Tuning a minibinder against a ubiquitin-like protein

The starting design was a helical minibinder of 80 residues, which sat with its first and third helices against a ubiquitin-like protein from Gelria sp. Kuro-4. All structures and binding effects here came from computer prediction, not laboratory measurement.

Target: MDKRSVNVKFLGEFRDLAGTEQMMVVLESRHTLRDLIHQLCKCVPMLQTLLLKPREEGLAPFSMILNGKEVYSLGDLSQIVPDGSEVTFFFWGVGG

Starting design: PSPAVRRLIFELEMELRNHLPELMALGGDKKGMKRAFKKTKKRVKKIVKDAKGVSKKEKKRLLKKTMSKVQDLYEVLINQ

Binder I9, E13, L16, L62 and K65 lined the target's tail, W92 to G95. Binder R17, L20 and M24 reached the region from target L59 to E70, while binder K69 and L73 lay on target F90. Both chains had an E13 and a K69, so ownership matters. Every substitution was in the binder, made on the best design so far, the parent.

1. R17Q/L20K/K65S. R17 had touched target L59, A60 and W92, L20 had rested on target I65, E70 and W92, and K65 had paired with target E13. With these substitutions, the binder was predicted to grip far worse. Q17 kept its contacts and K20 formed a salt bridge with target E70, but left target I65, and S65 held nothing steadily. The new charge pair apparently could not repay those losses.

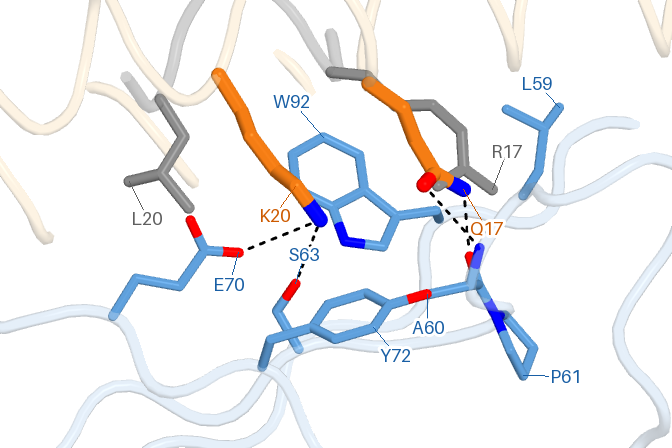
L20K and R17Q near target L59, E70 and W92, with old side chains gray, new ones orange and target residues blue. Here and below, any dashes link polar atoms that lie close in one sampled model; some don't hold up in repeat predictions, and the text doesn't count them.

2. M14A/R61M/L73F. M14 had grazed target L59, R61 had hydrogen-bonded to the target's G95 backbone, and L73 had lain on target F90. Here, predicted binding worsened sharply. F73 added target I65 while binder L20 lost it, and M61 let go of the tail. Perhaps the larger ring crowded its neighbor.

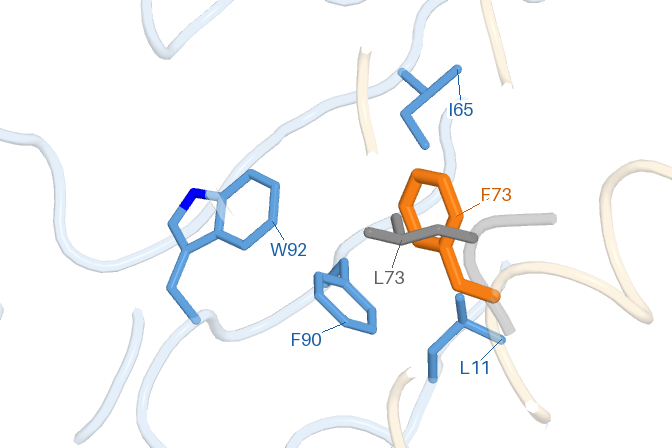
L73F beside target I65 and F90.

3. E13V/K69L/L73A. Binder E13 and K69 had hydrogen-bonded to the backbone around the target's tail, K69 had also paired with target E13, and L73 had covered target F90. Honestly, this mutant looked like a big step backward in the prediction. No reliable placement emerged, plausibly because valine and leucine side chains cannot make those polar bonds and alanine offers little surface.

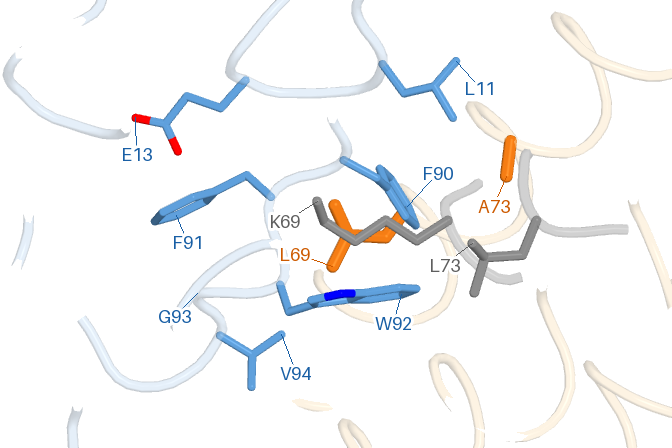
K69L and L73A with target E13, F90 and V94.

4. M14L/L16F. In helix 1, M14 had brushed target L59 and L16 had leaned on target W92. The computed call: far worse. F16 still met that tryptophan, but binder L20 lost target I65 and binder Q80 lost target G68. The bulkier ring may have shifted the helices.

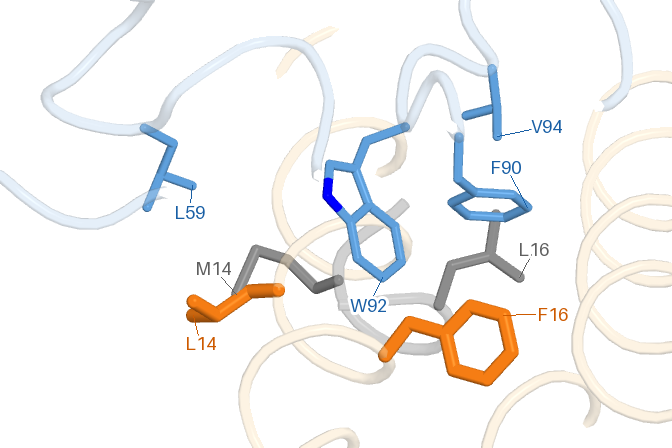
L16F and M14L near target L59 and W92.

5. E13D/K65R/V76I. Binder E13 had held target G93 and V94, K65 had bridged to target E13, and V76 had skimmed target L11, I65 and T88. These substitutions seemed to hurt modelled binding badly. The shorter D13 kept its backbone bond but missed target G93, R65 kept the salt bridge, and I76 settled on target L11. Binder L20 again lost target I65, so even conservative swaps may have disturbed the fit.

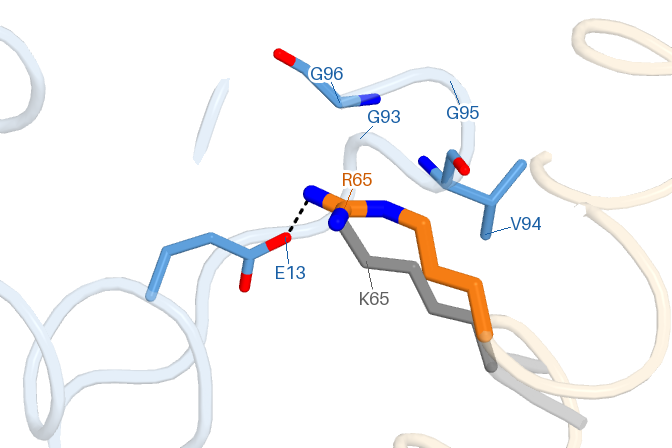
K65R with target E13 and V94.

6. M24E/R43K. M24, in helix 1, had rested on target K69 and E70, while R43, in helix 2, had no lasting target contact. With this pair, the binder was predicted to grip better, and it became the parent. E24 stayed against target K69 and hydrogen-bonded to the target's E70 backbone, while binder Q80 gained a bond to the target's G68 backbone. An acid beside a lysine plausibly helped, though R43K was never tested separately.

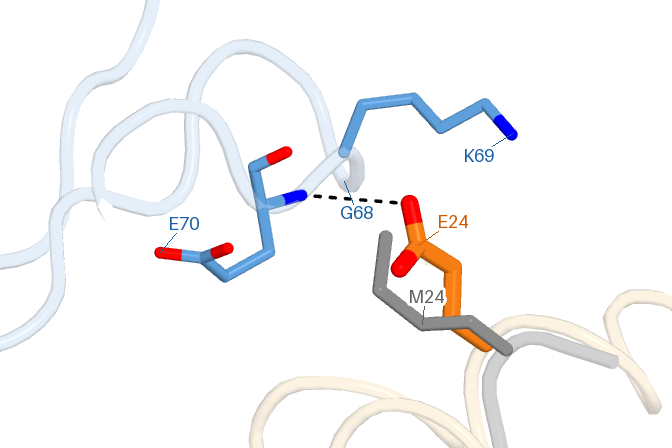
M24E beside target K69 and E70.

7. E13M/Q80Y. Binder E13 had bonded to the target's V94 backbone, and the terminal Q80 to target G68 and E86. Predicted binding fell steeply. M13 moved to target W92, and Y80 kept the bond to target E86 but lost the one to G68. Giving up two backbone bonds probably outweighed the added packing.

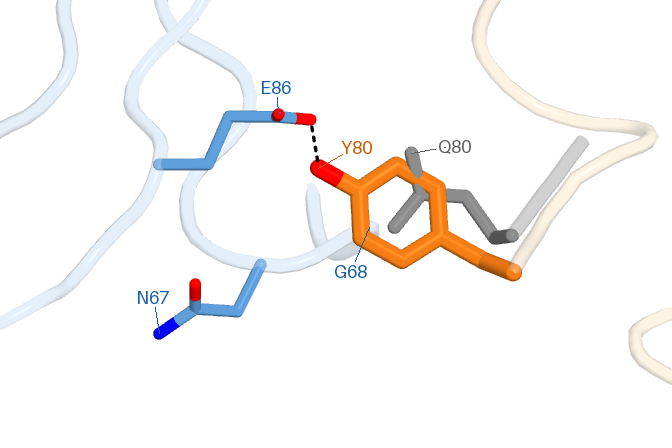
Q80Y with target N67, G68 and E86.

8. L20R/E24Y/L77T. L20 had sat on target I65, E70 and W92, E24 had held target K69 and E70, and L77 had grazed target I65 and G68. Frankly, the modelled mutant looked like a major setback. R20 only brushed target E70, and neither Y24 nor T77 kept a steady contact. As with lysine earlier, a charge at position 20 seemed ill suited to this largely nonpolar patch.

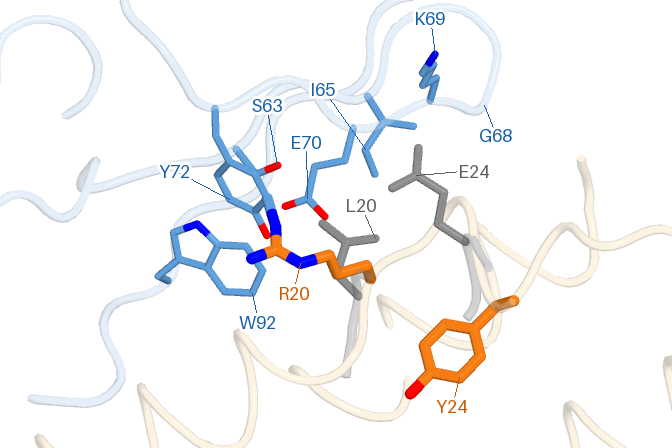
L20R and E24Y near target I65, E70 and W92.

9. E13A/K65R/L73F. Binder E13 and K65 had flanked target V94, and L73 had met target F90. The predicted verdict: much worse. The binder found no dependable position. Each helix 3 substitution had appeared in a mutant that still docked, which cast suspicion on the alanine, although the combination could have been responsible.

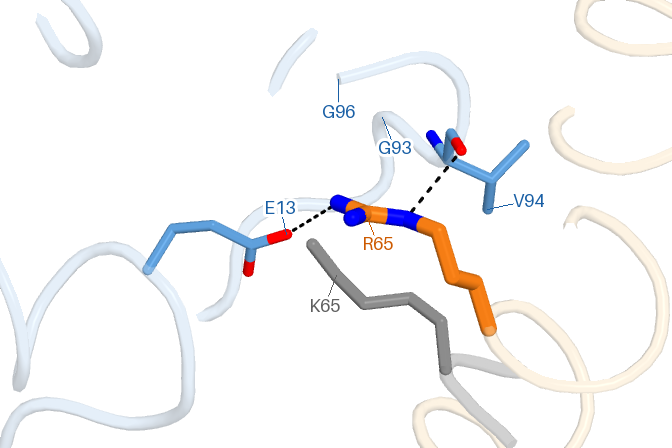
K65R near target E13, G93 and V94.

10. E24R/L62W. E24 had bonded to the target's E70 backbone, and L62 had touched target V94. The pair appeared to harm predicted binding greatly. R24 formed a salt bridge with target E70 and W62 spread onto target G95, but binder R61 lost its backbone bond and K65 its salt bridge. The tryptophan may have displaced the tail.

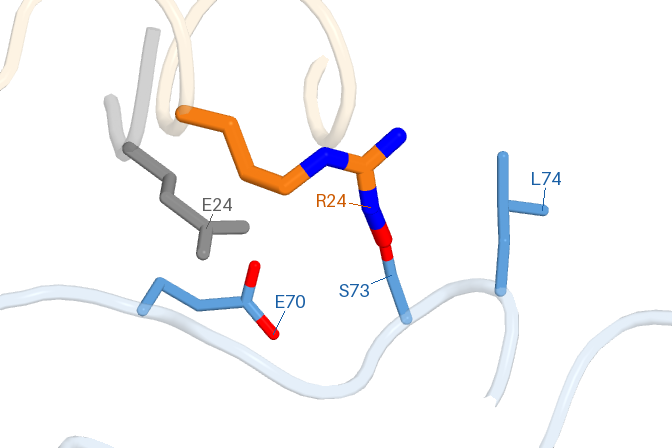
E24R near target E70, S73 and L74, with the old binder laid onto the new pose.

11. R17K/V76N/Q80D. R17 had spanned target L59, A60 and W92, V76 had touched target I65, and Q80 had bonded to target G68 and E86. With these three, the computed grip was far weaker. K17 retained only target W92, and N76 moved to target L11. D80 paired with target K9 but sat near the like charge of target E86. Lost hydrogen bonds and repulsion probably both contributed.

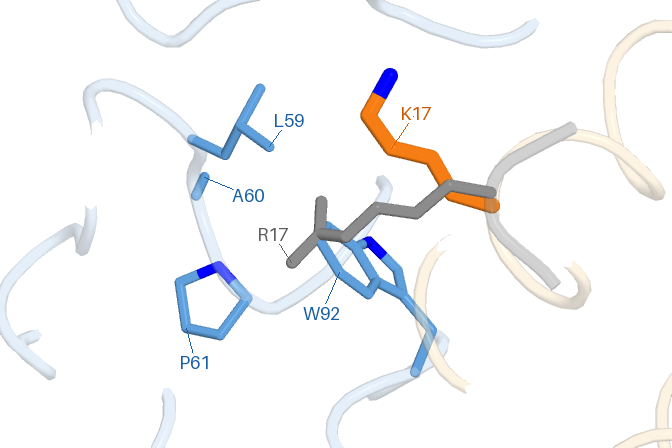
R17K with target L59, A60 and W92.

12. E24D/L73V. E24 had engaged target K69 and E70, and L73 had covered target F90. Here, modelled binding deteriorated markedly. D24 still touched target K69 but missed the backbone bond. V73 stayed on target F90, though binder K69 slipped off it. Both replacements were one carbon shorter, suggesting that reach mattered.

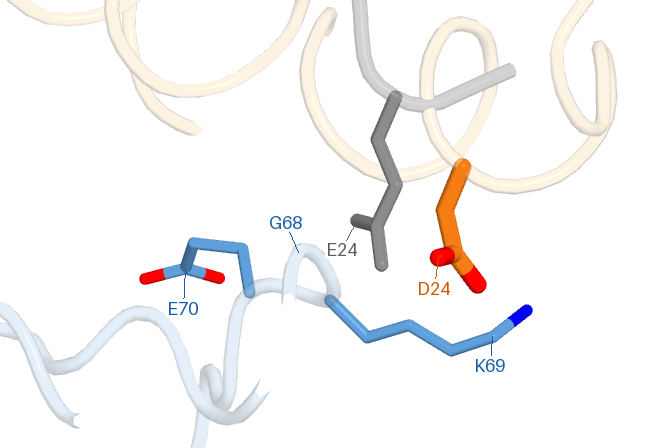
E24D beside target K69 and E70.

13. R17E/D72R. R17 had bonded to the target's A60 backbone, while D72 had lightly touched target L11, G12 and F90. Honestly, this double charge reversal looked like a severe loss in the prediction. No trustworthy complex formed. Glutamate could not donate that bond, and R72 may have repelled target R15, which D72 had paired with in two earlier mutants.

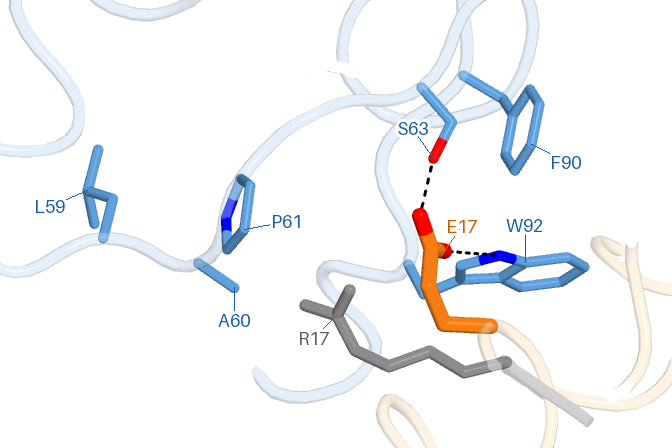
R17E with target L59, A60 and W92.

14. F10Y/R17E/Q80F. F10 had grazed target E57, R17 had held target L59, A60 and W92, and Q80 had bonded to target G68 and E86. The computed call: considerably worse. Y10 made no stable contact, E17 kept only target W92, and F80 lay on target N67, G68 and E86 without hydrogen bonds. Packing alone apparently could not replace those bonds.

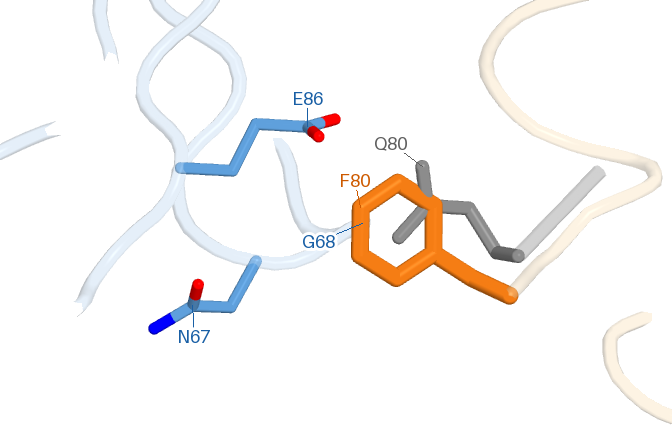
Q80F against target N67, G68 and E86.

15. H19F/G27A/L77M. H19, in helix 1, and G27, in a loop, had no steady target contact, while L77 had skimmed target I65 and G68. These substitutions seemed to help predicted binding, and this mutant became the parent. M77 made the same light touches and the other two stayed uninvolved, so contacts did not explain the gain. A steadier binder fold was one possibility.

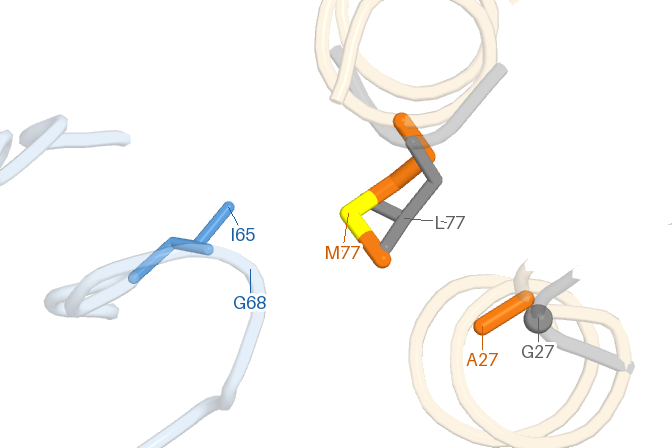
L77M and G27A, shown with target I65 and G68.

16. L12I/R17L/K65E. L12 had touched target V94, R17 had bonded to target A60, and K65 had paired with target E13. With this set, the binder was expected to grip much less well. I12 kept its contact, but L17 lay on target Y72 and W92 without the backbone bond. E65 bonded to target G95 yet faced target E13, probably turning attraction into repulsion.

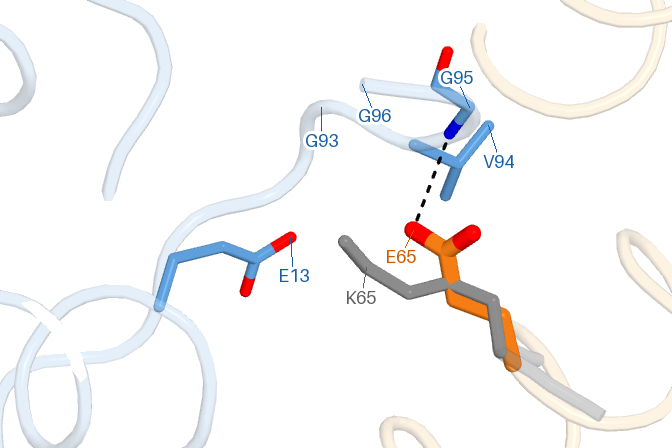
K65E near target E13, V94 and G95.

17. I9R/E24K/K69I. I9 had lain on target V94 and G95, E24 had bonded to target E70, and binder K69 had linked target E13, F90, F91 and V94. Predicted binding dropped heavily. R9 kept its contacts and K24 paired with target E70, but I69 merely brushed the tail, and binder E13 lost its hold there. The original lysine may have organized that whole network.

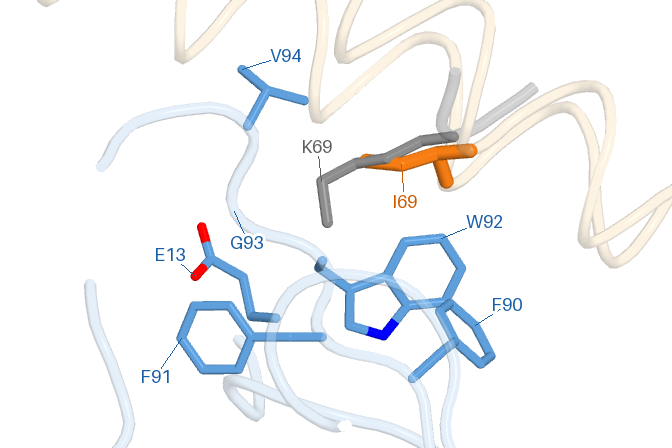
K69I with target E13, F90 and V94.

18. L16S/K69E. L16 had supported target W92, and binder K69 had formed its salt bridge to target E13. Frankly, this mutant looked far poorer in the model. S16 and E69 both touched target W92, and E69 bonded to target G93, but the bridge vanished and binder I9 and E13 left target V94. The reversed charge likely unsettled the tail.

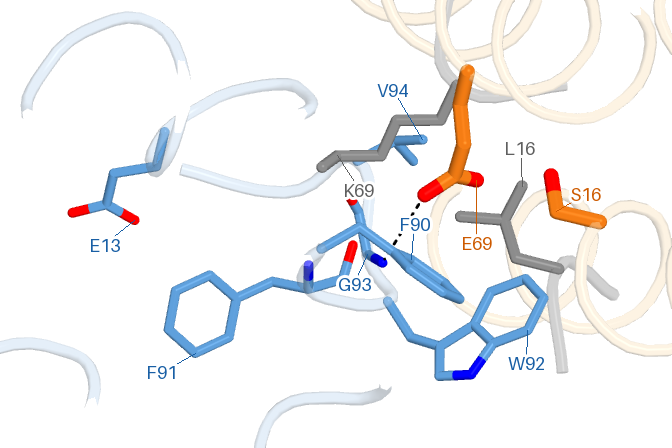
K69E and L16S near target E13, W92 and G93.

19. K69I/L73Y. Binder K69 and L73 had shared target F90, with the lysine also bonding to target E13 and F91. The predicted verdict: far worse. No convincing arrangement appeared. Isoleucine could not supply the polar links, and tyrosine may have crowded the site.

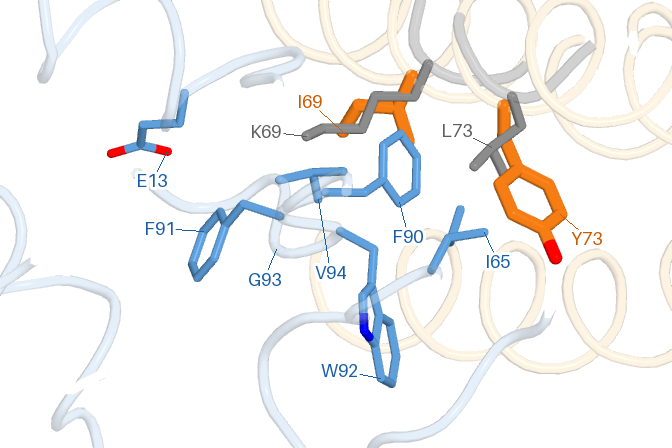
K69I and L73Y with target E13, I65 and F90.

The best design was mutant 15, carrying H19F/M24E/G27A/R43K/L77M. It was predicted to bind better than the start, with a confidently modelled interface.

Final design: PSPAVRRLIFELEMELRNFLPELEALAGDKKGMKRAFKKTKKKVKKIVKDAKGVSKKEKKRLLKKTMSKVQDLYEVMINQ

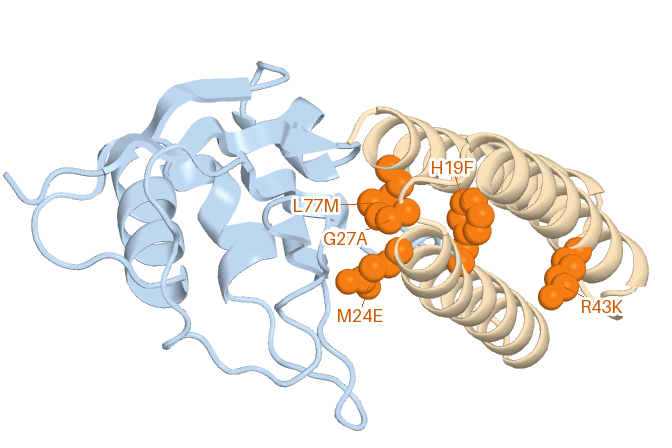
The whole final complex, with the target pale blue, the binder pale orange and side chains that differ from the start as orange spheres.

So what did this target want? Substitutions always came in groups, so preferences at single positions remained inferences. The predictions favored a binder that clasped the target's tail, with aliphatic side chains at 9, 12 and 62 against target V94, and E13, R61 and K69 bonding to the backbone from target F91 to G95. They favored lysines at 65 and 69 facing target E13, and leucines at 16, 20 and 73 over the nonpolar patch of target I65, F90 and W92. Around the rim, they favored polar side chains that could reach backbone: binder R17 to target A60, E24 to target E70 and Q80 to target G68.

The predictions argued against extra bulk at binder positions 16, 62 and 73, charge at 20, acids at 17, 65, 69 and 80, and shortening either glutamate at 13 or 24. New salt bridges to target E70 never rescued a mutant, and the predicted gains came with edge and non-contacting substitutions that left the central contacts in place.